The target is a group 1 truncated hemoglobin from Pseudomonadota.

Target sequence: MNRFHRGLALGLFALGAAALLPARAEPAAPAPTLYQQLGGAPAIAKVIDDFVGIVAADSRINFQFAKTDIPRLKQLLREQFGQALGGPERYSGRDMKSSHAGLGITNAQFNALAENLYEALNRNGVPYRVQNVILAKLAPLQPDVVER

Starting minibinder sequence: MRLRLFKGKNKKGKLKLFIFAKNEEEKERMVKLLKEVLEEFGESDIVTYVSDPMPLENGGYFGAIDIEVPEEELKEFIEELKEFIKKRGVELDV

The predicted pose of the binder on its target:
């Protein structure tokens, strides 16, 4: 039997409408950025540290990082994530195509990186909406990273 | 249209189904698939988040469904999800 197919029933209530009186007009406080919601630079650094550790243990892709300057990779990743989430960071590295030229990265290897990032985001309790924004910003990079 | 399934590690098994659509036609297929997955599995309270399609800078779209099931049920659920998607003519990369 497949319990995943059980239906839900019902739910109903009435809500009385109250007249809403605006108080004095004040400029609305800006909604927190995704950067602020995640916890800013320290939270991003923790996610990046975990991500790099997961990548280092992943035999599908870890050989691509044998010559990588890990501290610089982490710095660039922190900048990229911070900027993508609306933080003050600005990506200071080379463009993605130039940075990855000649490495022979496949679609499968790029997807392994995305899986490893998902694991790191989960380990850090990152809300799904924030995860999805991060992942959505990675997808446009795939054509510049992957060599066919 | 590319679909990928990622699973996390914890006592309550987390899954994310990533969907990449390269153009408007694939976006419509993505939206339809997202709806069908939600209709099939959402009444069990295991679907915890469904994204809207998010436009990509390269002209495509990205969408995701987040799922949480008990760890002991995760293997069975993944097999059901794979069969559900396969019946709709889409192959799931793992």
């Amino acid at each position: 039997m497949n319990r995943f197919h059980r239906g839900l029933a019902l739910g109903l209530f009435a809500l009385g409408a109250a007249a809403l009186l605006p108080a004095r007009a004040e400029p609305a406080a800006p909604a927190p950025t995704l950067y602020q919601q995640l916890g800013g630079a320290p939270a991003i650094a923790k996610v990046i540290d975990d991500f790099v550790g997961i990548v280092a243990a992943d035999s599908r892709i870890n050989f691509q990082f044998a010559k990588t300057d890990i501290p610089r990779l982490k710095q660039l990743l922190r900048e990229q994530f911070g900027q993508a989430l609306g933080g003050p960071e600005r990506y200071s590295g080379r463009d993605m195509k130039s940075s990855h030229a000649g490495l022979g990265i496949t679609n499968a290897q790029f997807n392994a990186l995305a899986e490893n990032l998902y694991e790191a985001l989960n380990r850090n309790g990152v809300p799904y909406r924030v995860q999805n924004v991060i992942l959505a910003k990675l997808a446009p990079l795939q054509p510049d990273v992957v060599e066919r | 249209m590319r679909l990928r399934l990622f699973k996390g590690k914890n006592k309550k098994g987390k899954l994310k189904l990533f969907i990449f659509a390269k153009n408007e036609e694939e976006k419509e297929r993505m939206v339809k698939l997202l709806k069908e997955v939600l209709e099939e599995f959402g009444e069990s309270d295991i679907v915890t988040y469904v994204s809207d399609p998010m436009p990509l800078e390269n002209g495509g779209y990205f969408g995701a469904i987040d799922i949480e099931v008990p760890e002991e049920e995760l293997k069975e659920f993944i097999e059901e999800l794979k069969e559900f998607i396969k019946k709709r003519g889409v192959e799931l990369d793992v």

All structures and effects described here are computational predictions, assessed at the binding interface rather than measured.

The first variant, R2H, is predicted to leave binding about the same. The binder's Arg2, on the first strand, hydrogen bonds to the target's Gln142, whereas the shorter histidine has no consistent partner. That bond appears to be dispensable, and the starting sequence remains the best design so far.

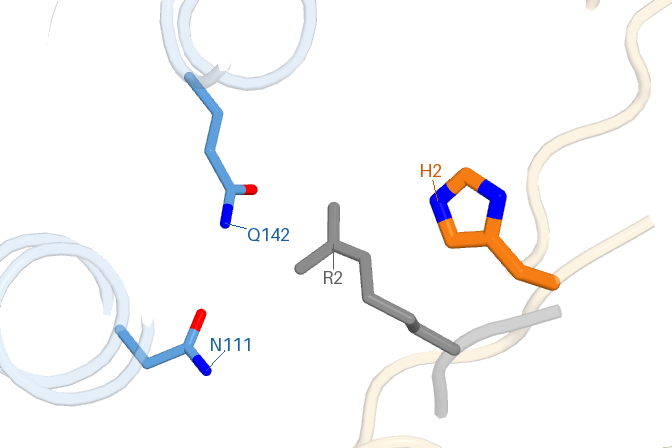
R2H beside target Asn111 and Gln142, with the old side chain in gray, the new one in orange and target residues in blue. Each close-up shows one of several predicted models, with close polar atoms joined by dashes; the text goes by what most predictions agree on, which may be fewer bonds.

For E40Y, the predicted effect is neutral. Glu40, in the binder's first helix, lies against the target's His5 and hydrogen bonds to it, and tyrosine keeps neither interaction. Since their loss costs nothing evident, this contact near the target's N-terminus probably contributes little. The mutation is not kept.

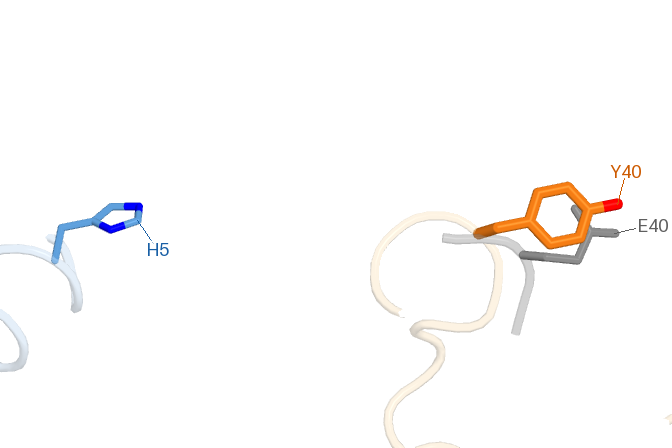
E40Y with target His5.

F6L is predicted to improve binding greatly. On the binder's first strand, leucine rests against the same target residues as phenylalanine did: Ala114, Glu115 and Tyr118. The differences appear nearby, where the binder's Arg4 gains a hydrogen bond to target Asn107 and the backbone of binder Lys7 gains one to target Glu115. A plausible reading is that the smaller side chain still covers this patch while letting the strand settle more snugly along the target helix. This variant becomes the best design so far.

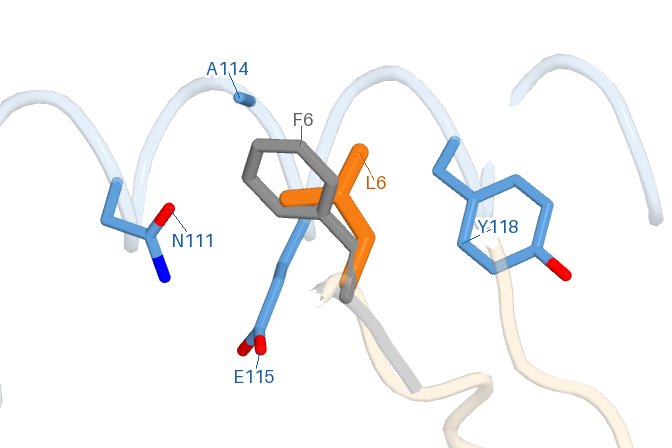
F6L with target Asn111, Ala114, Glu115 and Tyr118, the old binder overlaid on the new pose.

Added to that design, F20P makes no appreciable difference to predicted binding. In this pose, neither phenylalanine nor proline at this position on the binder's second strand keeps a stable contact with the target. Proline usually suits strands poorly, but no penalty shows here. Phe20 stays.

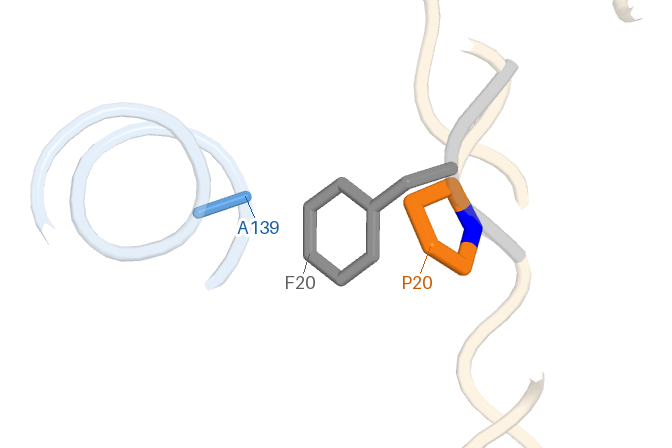
F20P with target Ala139.

K16T is computed to be strongly unfavorable. Lys16, on the binder's second strand, uses both parts of its side chain: the hydrocarbon stem lies against the target's Tyr118 and Leu135, while the amino tip can supply the hydrogen bonds to Gln131 and Asn132. Threonine touches and hydrogen bonds to Tyr118 alone, apparently too short to reach the rest. The binder's Tyr49 and Glu68 also lose their hold on target Tyr128, and new contacts elsewhere do not compensate. Lys16 is retained.

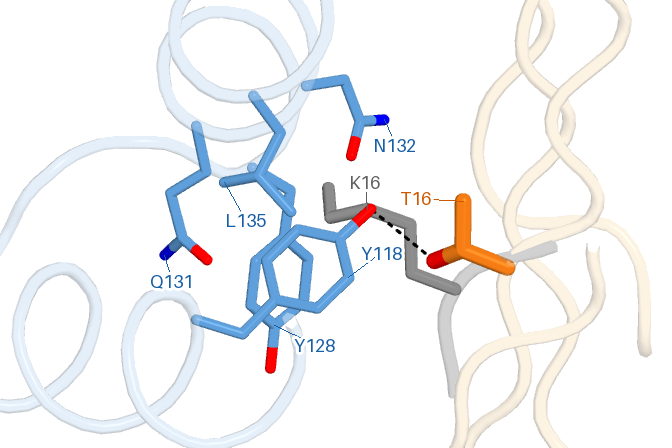
K16T among target Tyr118, Tyr128, Gln131, Asn132 and Leu135.

The predicted effect of L5K is strongly negative. The binder's Leu5 only grazes the target's Asn111 and Glu115, yet with lysine there the binder cannot be placed reliably on the target. Such faint contacts do not explain the result. Side chains alternate sides along a strand, so with binder residues 4 and 6 facing the target, Leu5 probably points into the binder's own core, where a charge would be costly to bury. The mutation is dropped.

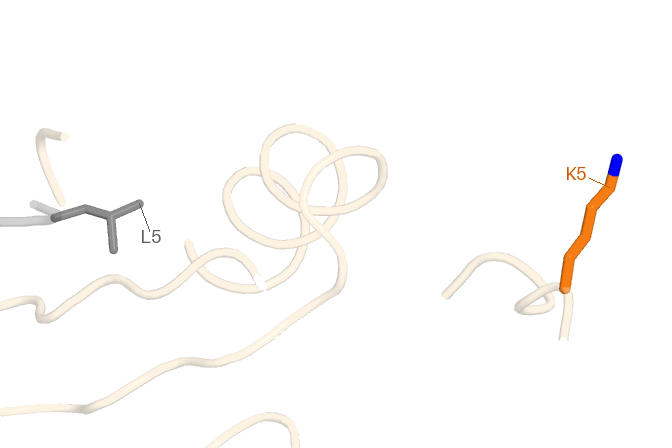
L5K overlaid on the earlier design's pose, with no target residue near enough to draw.

T48K is predicted to boost binding. Both threonine and lysine, on the binder's third strand, sit against the target's Tyr128, so the contacts offer no clear reason for the gain. Lysine may cover the aromatic ring better with its long stem, or bring its positive charge near the ring face. The best design so far now carries F6L/T48K.

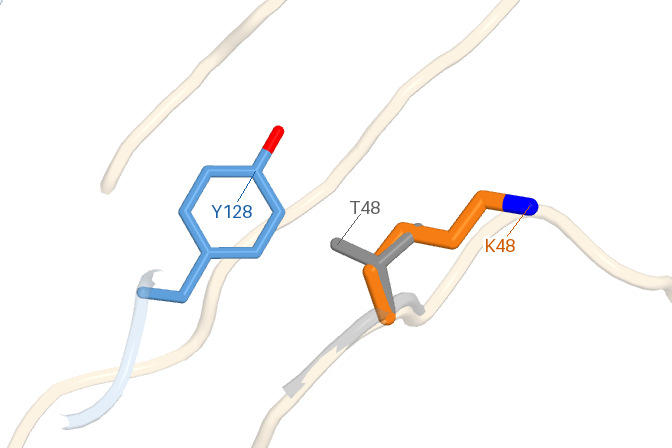
T48K with target Tyr128, the old binder overlaid on the new pose.

D93E is computed to be neutral. Asp93, on the binder's sixth strand, just brushes the target's Asn107, and the longer glutamate finds no lasting partner. The binder shifts, bringing its Phe18 against target Asn132 and Ala136 and its Phe62 against Val133. The rearrangement brings no net benefit, and Asp93 stays.

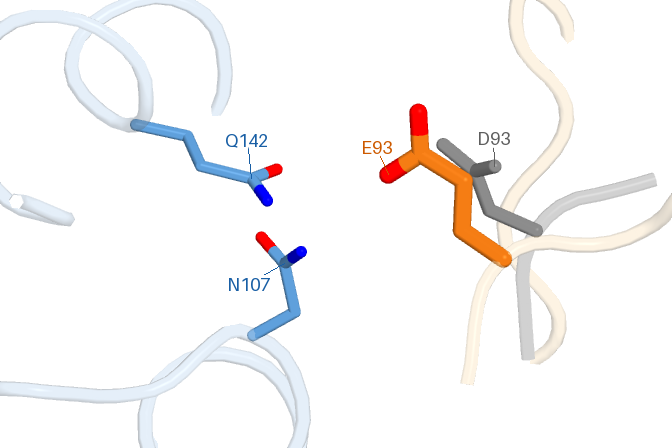
D93E with target Asn107 and Gln142.

With D52P, predicted binding is essentially unchanged. Position 52 lies in a binder loop and has no persistent contact with the target as either residue. Elsewhere, the binder's Asn10 picks up a hydrogen bond to target Glu119, and its Ser51 one to Asn132, so extra bonds in a model need not mean a better design. The variant is set aside.

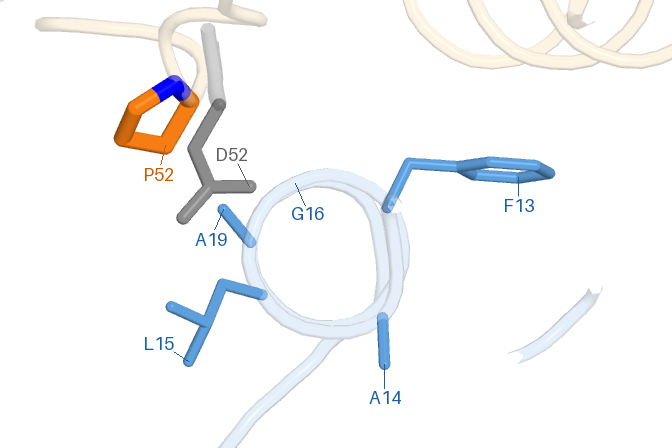
D52P with target Phe13, Ala14, Leu15, Gly16 and Ala19.

K16T, now made in the F6L/T48K background, is predicted to impair binding. Threonine again keeps contact with the target's Tyr118 but gives up Leu135 and the hydrogen bonds to Gln131 and Asn132. This time the backbone of the binder's neighboring Leu15 also loses its hydrogen bond to Tyr118. A penalty in both backgrounds supports the idea that lysine's reach, which links two target helices, is what matters here. Lys16 remains.

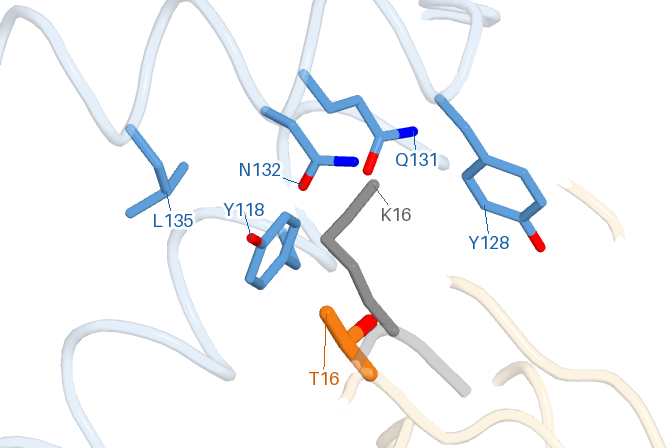
K16T with target Tyr118, Tyr128, Gln131, Asn132 and Leu135.

Y49E has little predicted effect. Tyr49, on the binder's third strand, leans on the target's Tyr128 and Arg129, while glutamate touches only Tyr128. One might expect an acid to pair with Arg129, but no salt bridge appears. The pose moves and binder Asn58 meets target Pro140, with no overall advantage, so Tyr49 is kept.

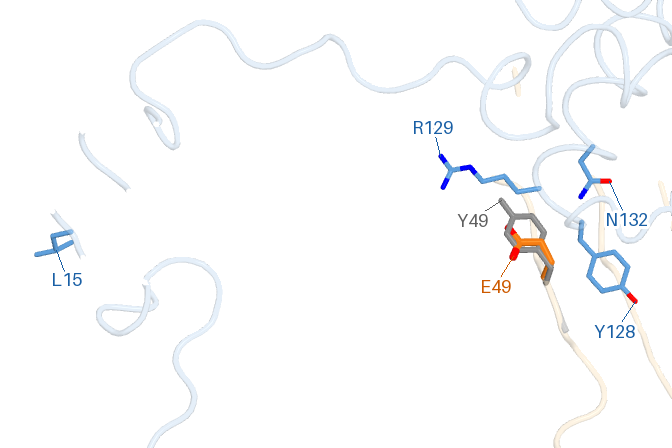
Y49E with target Leu15, Tyr128, Arg129 and Asn132.

N10S is computed to be favorable. Asn10, in the loop between the binder's first two strands, makes only glancing contact with the target's Glu119. Serine hydrogen bonds to that glutamate through both its backbone and its side chain. Its hydroxyl sits close to the main chain, which probably lets the two groups hold the carboxylate together.

The pose also adjusts: binder Arg2 meets target Asn107, binder Lys14 hydrogen bonds to target Tyr128, and binder Phe20 settles against target Phe110. Some of the benefit may come from this reseating. The mutation is carried forward, making F6L/N10S/T48K the best design so far.

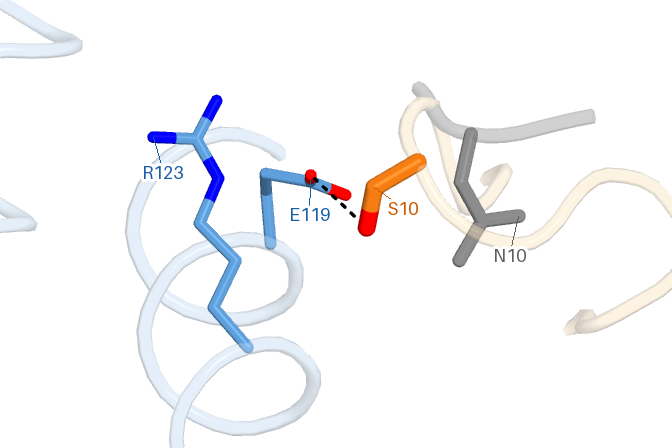
N10S with target Glu119 and Arg123.

R4V is predicted to diminish binding. Arg4, on the binder's first strand, hydrogen bonds to the target's Asn107 and Asn111 and lies along Phe110 and Asn111. Valine suits a strand well, but its short, nonpolar side chain keeps only the packing against Asn111. The binder's Phe20 also comes away from target Ala136 and Leu138. These losses seem to outweigh new contacts made by the binder's Met54 and Asp93, and Arg4 stays.

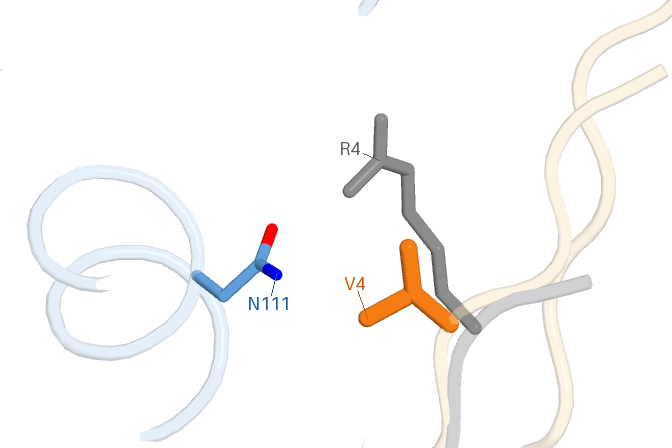
R4V with target Asn111, the old binder overlaid on the new pose.

For L5P, the predicted effect is negative. Like leucine, proline hardly reaches the target, but the pose changes: the binder's Arg2 leaves target Asn107, and its Arg4 loses both the hydrogen bond to Asn107 and the contact with Phe110. Proline lacks a backbone NH and may distort the strand. Together with L5K, this suggests that Leu5 supports the structure that presents its neighbors to the target. Leucine is retained.

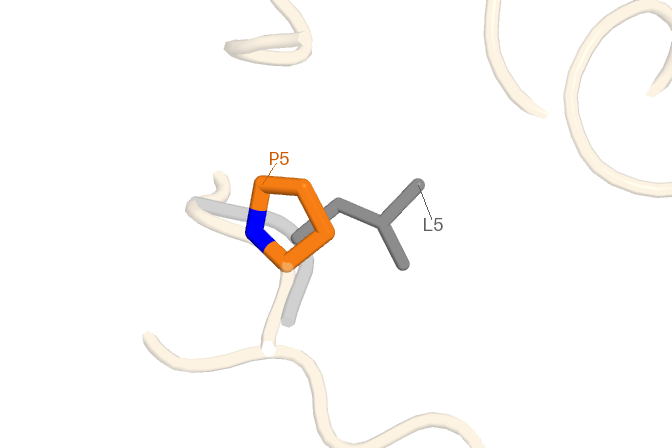
L5P with the old binder overlaid on the new pose and no target residue near enough to draw.

K7M leaves predicted binding where it was. Residue 7, on the binder's first strand, hydrogen bonds to the target's Glu115 through its backbone, which methionine does as readily as lysine. An added contact between binder Lys14 and target Asn122 makes no evident difference, and the mutation is not adopted.

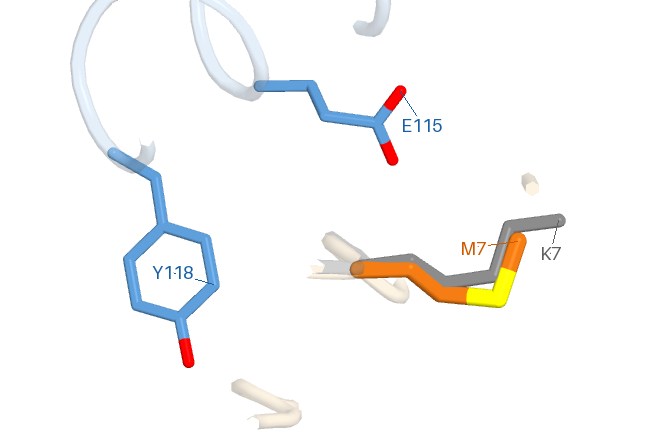
K7M with target Glu115 and Tyr118.

K14W is predicted to impair binding severely. Lys14, on the binder's second strand, hydrogen bonds to the target's Tyr128. Tryptophan trades that bond for packing against Tyr118 and Tyr128, and the binder moves. Its Phe18 and Met54 gain contacts, but its Leu15 backbone loses the hydrogen bond to target Tyr118, and its Arg2 and Arg4 lift off target Asn107 and Phe110, respectively. The bulky ring probably fits only by displacing the binder, at a cost spread across the interface. Lys14 stays.

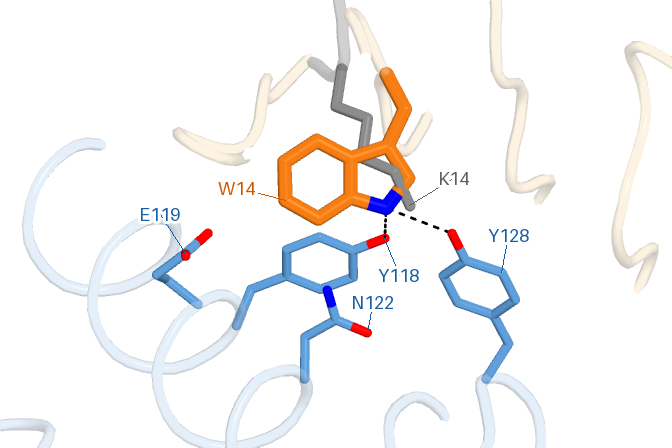
K14W among target Tyr118, Glu119, Asn122 and Tyr128.

Y49E, tried on the design that includes N10S, is computed to be neutral. As before, the binder's glutamate keeps contact with target Tyr128 and gives up Arg129, while binder Lys9 now gains a contact with target Glu119. Neither the aromatic ring at position 49 nor its contact with Arg129 seems essential. The mutation is not carried forward.

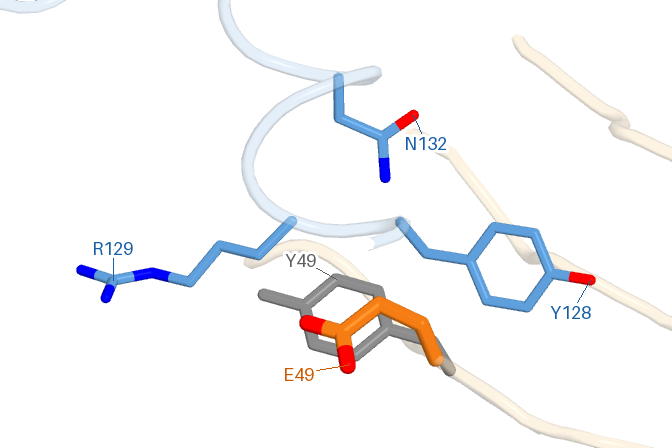
Y49E with target Tyr128, Arg129 and Asn132, the old binder overlaid on the new pose.

The predicted effect of K7R is negligible. Arginine preserves the binder's backbone hydrogen bond to target Glu115 and adds a salt bridge to the same residue, but it also brings positive charge close to the target's Arg60. Elsewhere, binder Lys9 gains a hydrogen bond to target Asn116, while binder Glu57 loses its salt bridge with target Lys137. The gains and losses may simply cancel, and Lys7 is kept.

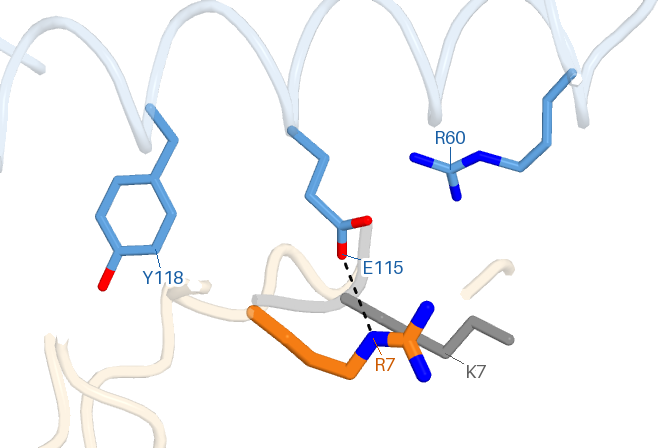
K7R with target Arg60, Glu115 and Tyr118.

The best design overall is F6L/N10S/T48K, which is predicted to bind far better than the starting sequence and has a confidently modelled interface.

Final sequence: MRLRLLKGKSKKGKLKLFIFAKNEEEKERMVKLLKEVLEEFGESDIVKYVSDPMPLENGGYFGAIDIEVPEEELKEFIEELKEFIKKRGVELDV

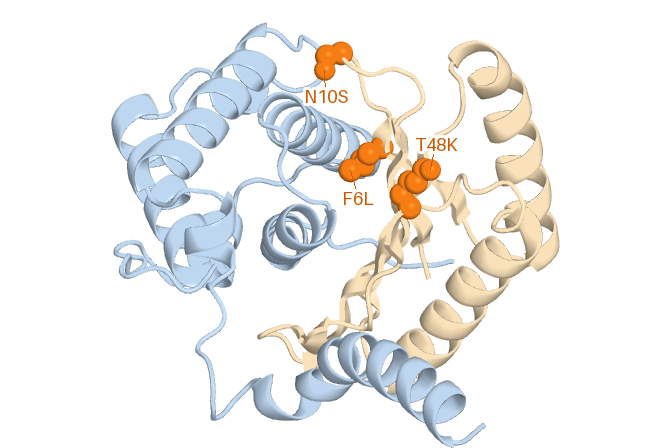
The whole final complex, with the target in pale blue, the binder in pale orange and the side chains changed by F6L/N10S/T48K as orange spheres.

The predictions favor a binder that lays its sheet closely across the target's helices, from Asn107 to Ala139. Along the binder's first strand and the following loop, they favor a long hydrogen bond donor, arginine, at position 4 for target Asn107 and Asn111; leucine over the larger phenylalanine at position 6 for Ala114, Glu115 and Tyr118; and a small hydroxyl side chain, serine, at position 10 for Glu119. Long, flexible lysines are favored at binder positions 14 and 48, beside target Tyr128, and at position 16, which spans target Tyr118, Gln131, Asn132 and Leu135. The binder's Phe18, Phe20 and Phe62 supply hydrophobic packing in the final model, although only Phe20 is varied, and in a pose where it is not engaged.

The predictions argue against shortening binder residue 4 to valine or residue 16 to threonine, placing a bulky tryptophan at 14, or replacing the probably inward-facing Leu5 with lysine or proline. They are indifferent to the mutations tried at binder positions 2, 7, 40, 49, 52 and 93. Overall, they favor side chains that suit their own patch of the target while leaving the surrounding hydrogen bonds in place.